# Mutating a minibinder against a putative response regulator from Micrococcales

Target sequence: MTAAEGAHEHTGESRSHQATHRVRVLVYSDDRTTREAVRMAVGRRPSRDVEVESWLECATADAVMLAAQSGDHDILVLDGEATPYGGLGLCRELKHSIYQCPPVIVLTARPQDAWLASWSYADHAVPQPLDPMAMADAIARVARRREAIGAGSDNSAH

Starting binder sequence: DDEEFRPTREDLIEFLREMIRFLRSQRPPPDRRRENEEILAKLERLLEKLEKSDSFSEKQIKAAKSLARRILSMFPYDFFEFLRRNR

This is the structural model for those sequences.
């Protein structure tokens, strides 16, 4: 598989009005099933006021780093269980190295991994196996707060 | 202002033990050796207080988080990988 898979632009309903918050979402896991589960759980409209404009699927950490530097994504979803480079460590590196890094949601294996996610400066954590409602709610919540979740947090932590 | 997991006393003790095990297993960069020793000593003191069961407080949770972030500054990949292996 290539390091990055192209976004699948899902055309919206012909009769729908645009949501207040429109986001481009990057999802990272080496496991295609995990990436698909996230996309299916969230869908095009995770809430009435939030719409996902596009998805980019990344299978490697290098693809995520490259895509994050482009500034073309509004929310990053990282699989904490991904191999060989897990989403917790990748989140920490993104927050440290990317100017105004987008908000990051980390998918976690155990309830206590949410605390590890906070060590990495993640903005939210969602446990696996994915509850579709929890995943959609996390995306919607982060989308509403993304301006307030601006990238400056790494610098303030030092 | 965050929705983070709040560890139980037992969770915090387990995390402190994992952090101590990790640091004892590492060879810190030469210029970070003193800091490594300082972090380890603080972890050991915090663990001792918690094991005596005199208190369990938000201050202790924040202290452990701060120490974990210092470890991450020195070992960003290896620390999370170590924690993952100990599940």

Everything said here about binding is inferred from predicted structures, with nothing measured.

## Candidate 1: K65M

K65M is predicted to strongly destabilize the complex. In binder helix 3, K65 lies against target W115, S118 and W119. With methionine, the binder has no reliable placement, so the contacts cannot show why removing the charged tip matters. The starting design remains the running best.

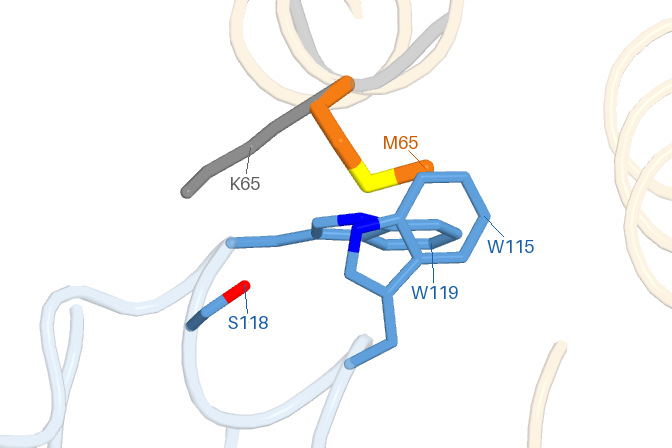
K65M laid onto the earlier pose, with the old side chain gray, the new one orange, and target W115, S118 and W119 blue. These views use one predicted model apiece and draw its polar contacts as dashes; the text follows the consensus of the predictions, so the two can differ.

## Candidate 2: E3N/F5H/S73N

Computed binding drops sharply with E3N/F5H/S73N. In the binder's opening loop, N3 loses the glutamate's salt bridge to target R141. Binder F5 covers target P111, Q112, A114 and W115, whereas the more polar histidine reaches only P111. Binder position 73 has little contact either way. The pose shifts, and no single mutation can be blamed.

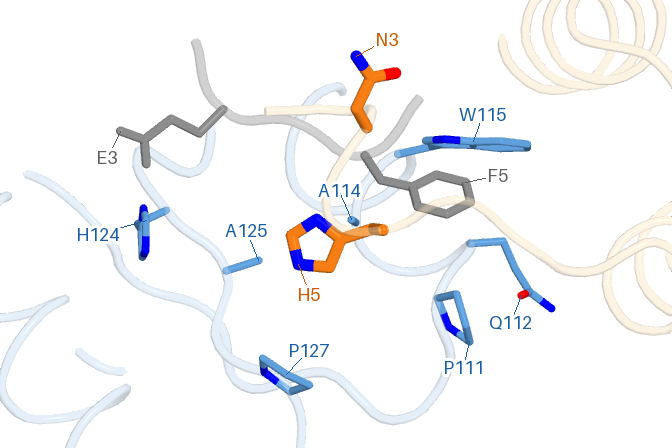
F5H and E3N near target P111, Q112, A114, W115 and H124.

## Candidate 3: A64F

A64F is predicted to be very harmful. Both side chains touch target W115 from helix 3, but with phenylalanine the binder moves: its P7 leaves target W115, and its F5 leaves target Q112 and A114. The ring probably crowds an already occupied surface.

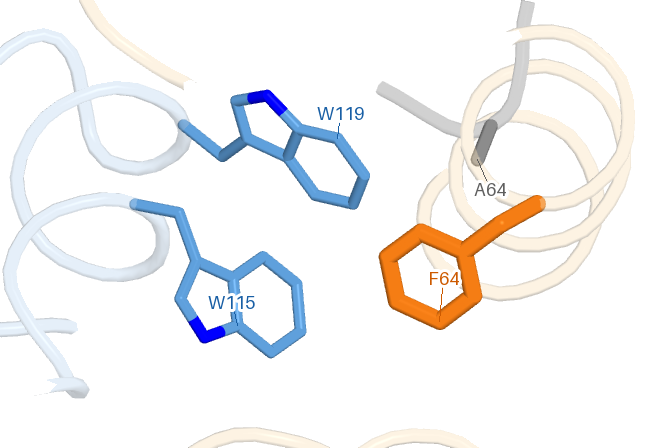
A64F beside target W115 and W119.

## Candidate 4: I13V/A68G/R69H

I13V/A68G/R69H is predicted to stabilize the complex and becomes the running best. In binder helix 3, H69 still rests against target W119 and Y121, but trades arginine's hydrogen bonds to the S118 and W119 backbone for one to target R92. Binder G68 only grazes target W119, and binder position 13 stays off the interface. Histidine may suit this spot because it can accept a hydrogen bond beside aromatic rings, though its contribution is not isolated.

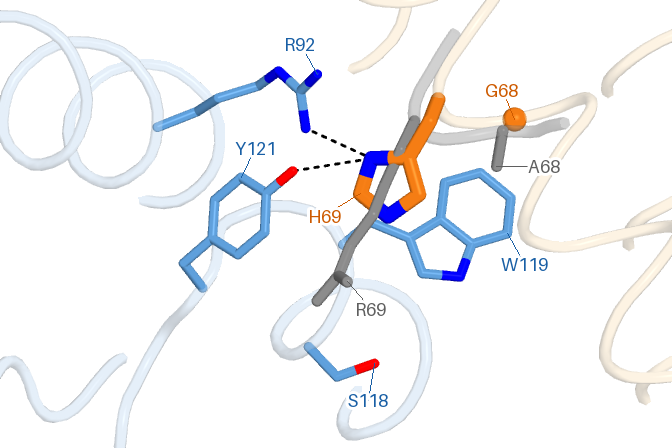
R69H and A68G with target R92, S118, W119 and Y121.

## Candidate 5: L72K/E81R/R84E

With L72K/E81R/R84E, computed binding falls steeply. Binder position 72 exchanges packing against target R92 and W119 for a hydrogen bond to Y121. In helix 4, binder position 84 leaves target E81 and T83 to bond with the G89 backbone, while binder R81 finds no lasting partner. The pose shifts. Putting lysine near target R92 may be costly, but the effects cannot be separated.

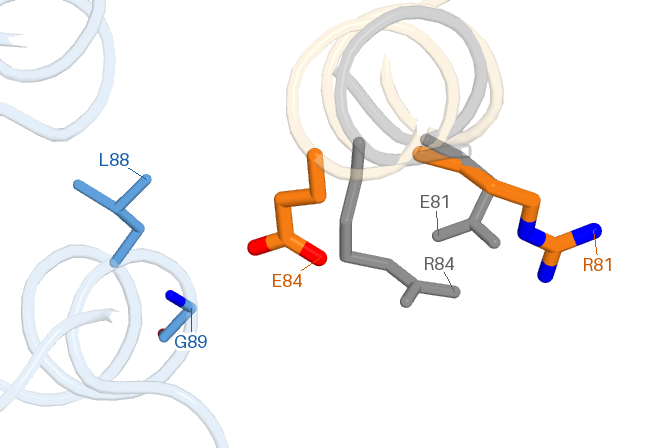
R84E and E81R near target L88 and G89, with the old binder laid onto the new pose.

## Candidate 6: A64F

A64F, now on the updated running best, is predicted to be harmful. Alanine only brushes target W115, while phenylalanine meets both W115 and W119. However, binder L12 loses target W115, and binder E4 and F5 lose target H124 and S118, respectively. Again, the added bulk seems to displace other contacts.

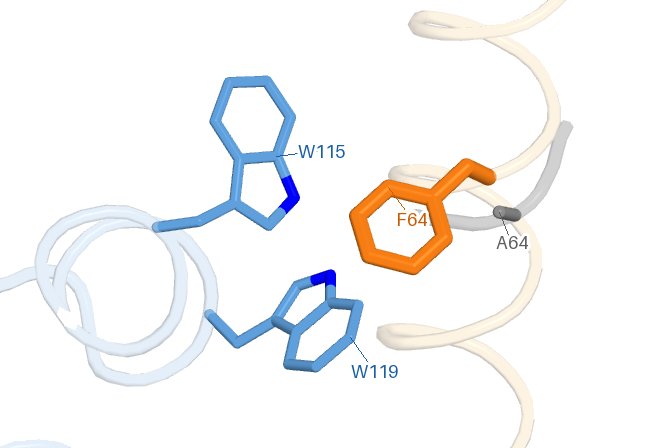
A64F with target W115 and W119.

## Candidate 7: E3L

Computed binding goes up with E3L, which is carried forward. The binder's loop glutamate has no persistent contact at this stage, whereas leucine settles against target A117, S118, A122, D123 and H124. A nonpolar side chain plausibly suits these alanines and avoids placing an acid beside D123. Binder F5 also returns to target Q112 and W115.

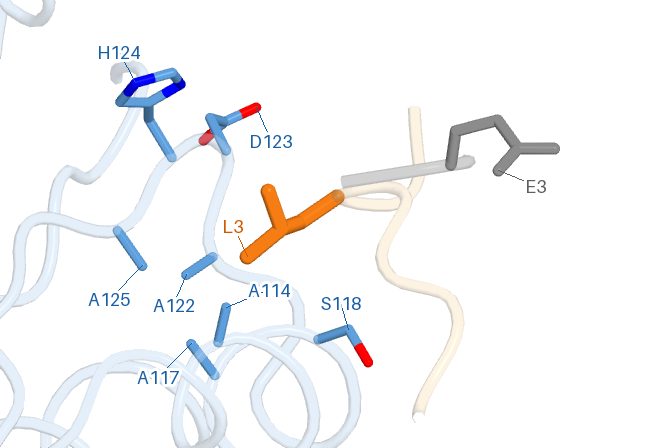
E3L near target A117, S118, A122, D123 and H124, with the old binder laid onto the new pose.

## Candidate 8: F15V

F15V is predicted to destabilize the complex severely. From helix 1, binder F15 spans target Q112, W115 and L116, while valine touches W115 and W119. The salt bridges from binder E14 and E18 to target R110 also disappear, suggesting that the large ring helps position this helix.

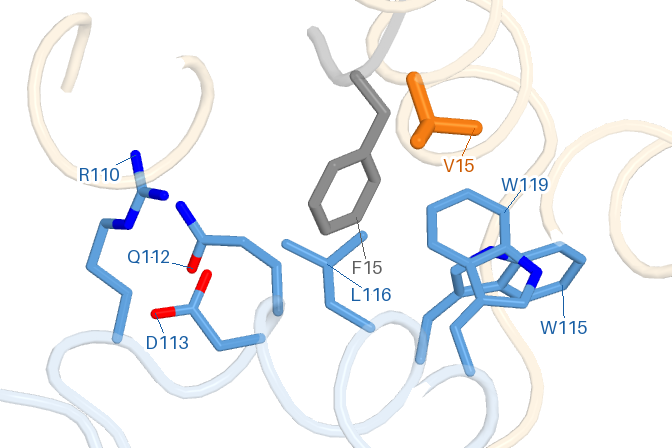
F15V among target R110, Q112, W115, L116 and W119.

## Candidate 9: P7D/H69Y/F80W

P7D/H69Y/F80W is predicted to be highly harmful. Beforehand, binder P7 touches target W115, binder H69 hydrogen-bonds to target R92, and binder F80 sits against target L88, G89 and L116. The variant yields no trustworthy arrangement. Added charge or oversized rings could be responsible, but there are no new contacts to judge from.

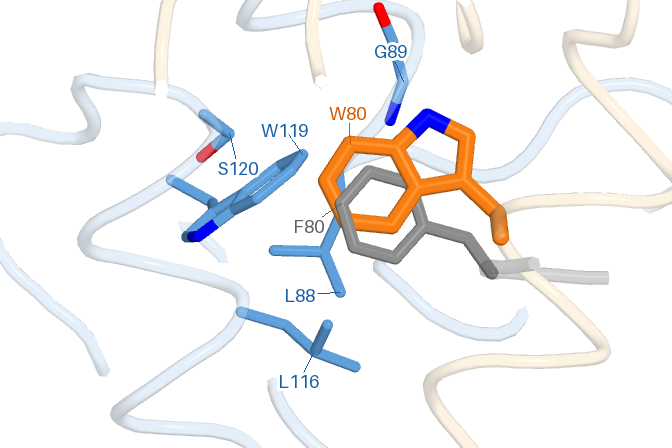
F80W with target L88, G89, L116, W119 and S120.

## Candidate 10: R87Q

R87Q sends computed binding far down. The binder's terminal arginine touches target A109 and forms a salt bridge with D113, despite lying near the positive R110. Glutamine merely skims target R110. Losing the attraction appears to outweigh any relief from repulsion.

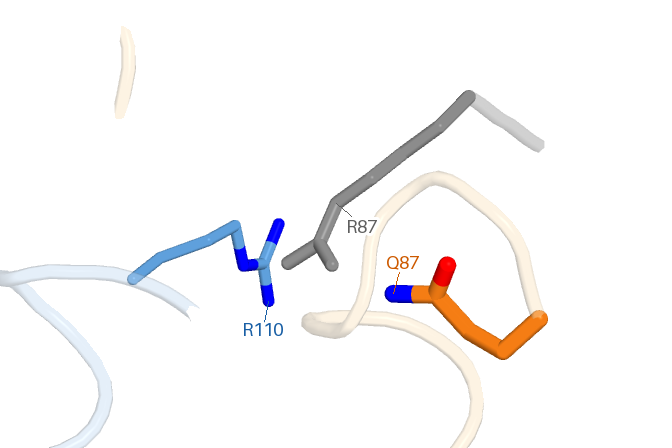
R87Q beside target R110, with the old binder laid onto the new pose.

## Candidate 11: E14M

E14M is predicted to be helpful and joins the running best. In helix 1, binder E14 makes a salt bridge to target R110 and a hydrogen bond to Q112. Methionine lies against the same residues, with other contacts unchanged. Exposed polar bonds compete with water, so covering the carbon portions of these side chains may be worth more.

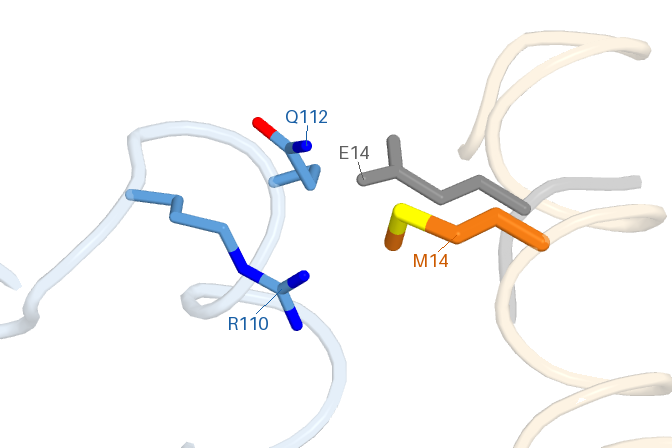
E14M with target R110 and Q112.

## Candidate 12: F5W/M14F/F15M

F5W/M14F/F15M is predicted to destabilize the complex greatly. All three binder positions lose target Q112. Binder W5 and M15 retain only target W115, and binder F14 makes no steady contact. Every replacement is hydrophobic, so shape probably matters here, although the individual costs are unknown.

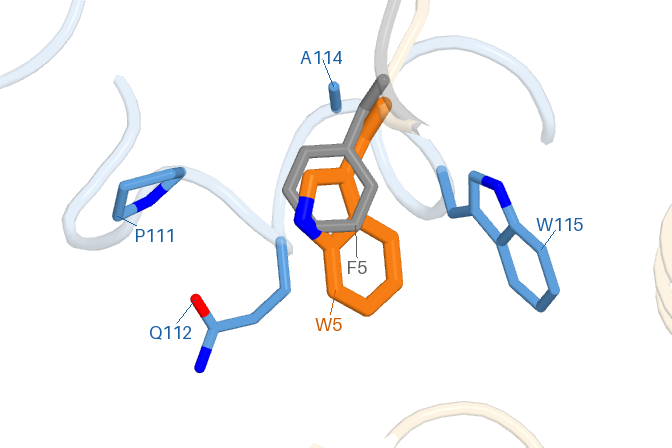
F5W near target P111, Q112, A114 and W115, with the old binder laid onto the new pose.

## Candidate 13: L3I/F15L/E81R

Computed binding goes down substantially for L3I/F15L/E81R. Binder I3 keeps much of leucine's patch, but binder R81 loses the glutamate's hydrogen bond to the target G86 backbone. Binder L15, like valine earlier, exchanges target Q112 and L116 for W119, and binder M14 and E18 release target R110. That resemblance implicates F15L without isolating it.

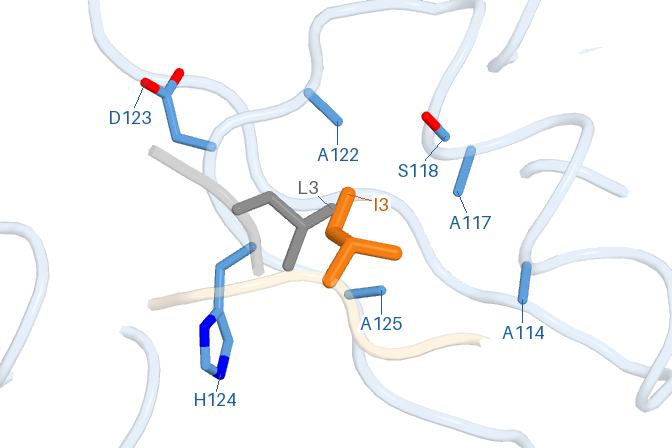
L3I with target A117, S118, A122, D123, H124 and A125.

## Candidate 14: D11E

D11E is predicted to be very harmful. In helix 1, binder D11 fits against target Q112, which the longer glutamate hardly contacts. Binder M14 and E18 lose target R110, and new salt bridges from binder D2 to target R141 and R145 do not compensate. With charge unchanged, length is the likely problem.

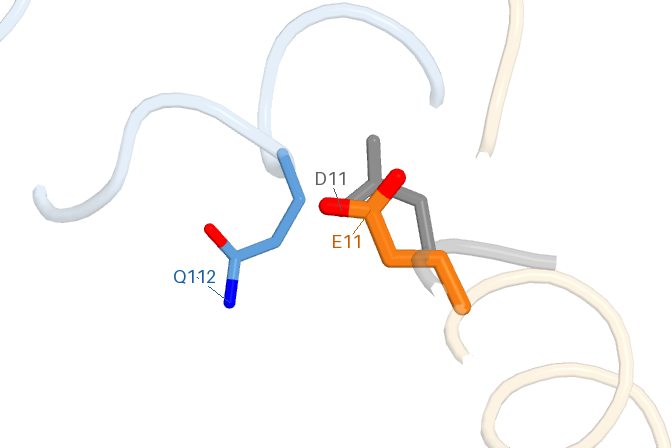
D11E beside target Q112.

## Candidate 15: L3P/F15V/I61V

L3P/F15V/I61V brings a large fall in computed binding. Binder P3 abandons the target patch around A122, while binder V61 keeps isoleucine's contact with target W115. Binder V15 again loses target Q112 and L116. F15V was very costly alone and may explain much of this result.

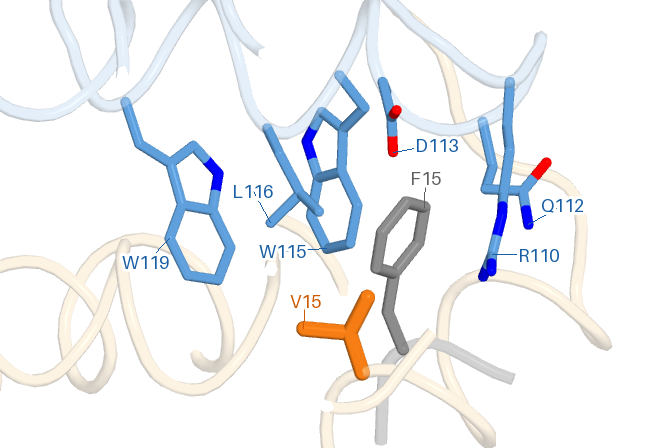
F15V with target R110, Q112, W115, L116 and W119.

## The final design

The overall best is candidate 11, carrying E3L/I13V/E14M/A68G/R69H. Its computed binding is far above the starting design's, and its interface is predicted with confidence.

Final binder sequence: DDLEFRPTREDLVMFLREMIRFLRSQRPPPDRRRENEEILAKLERLLEKLEKSDSFSEKQIKAAKSLGHRILSMFPYDFFEFLRRNR

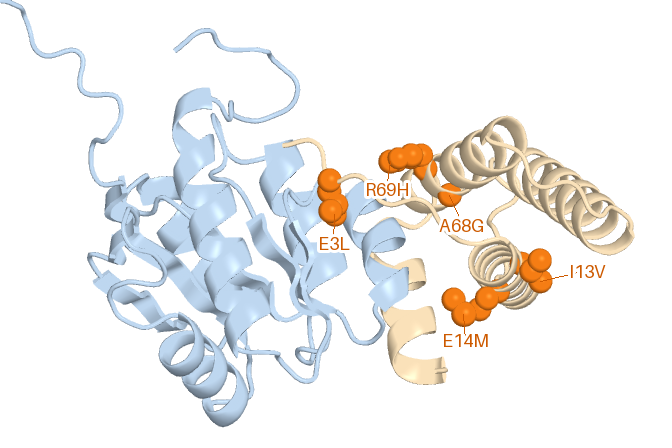
The final complex, with the target pale blue, the binder pale orange and the side chains that differ from the start as orange spheres.

## What this target wants from a binder

The predictions favor close packing around target W115, L116 and W119. Binder F5, P7, L12, F15, I61 and K65 surround the first tryptophan, and binder M19, K65, H69, L72 and F79 meet the second. Binder F80 and L83 cover target L116. Single mutations support keeping phenylalanine at binder position 15, lysine at 65 and a small residue at 64.

Around this core, they favor leucine at binder position 3 for the patch near target A122, and methionine at 14 against target R110 and Q112. They also favor the short binder D11 beside target Q112, and the positive binder R87 near target E81 and D113. Binder H69, bonded to target R92, is supported only as part of a combined change.

The changes to avoid, by these predictions, are shrinking binder position 15, enlarging 64, lengthening 11, or removing the charged side chains at 65 and 87. Many disfavored candidates lose the salt bridge from binder E18 to target R110, but candidates 2 and 3 gain it and still fare poorly, so a new contact should be weighed against the packing lost elsewhere.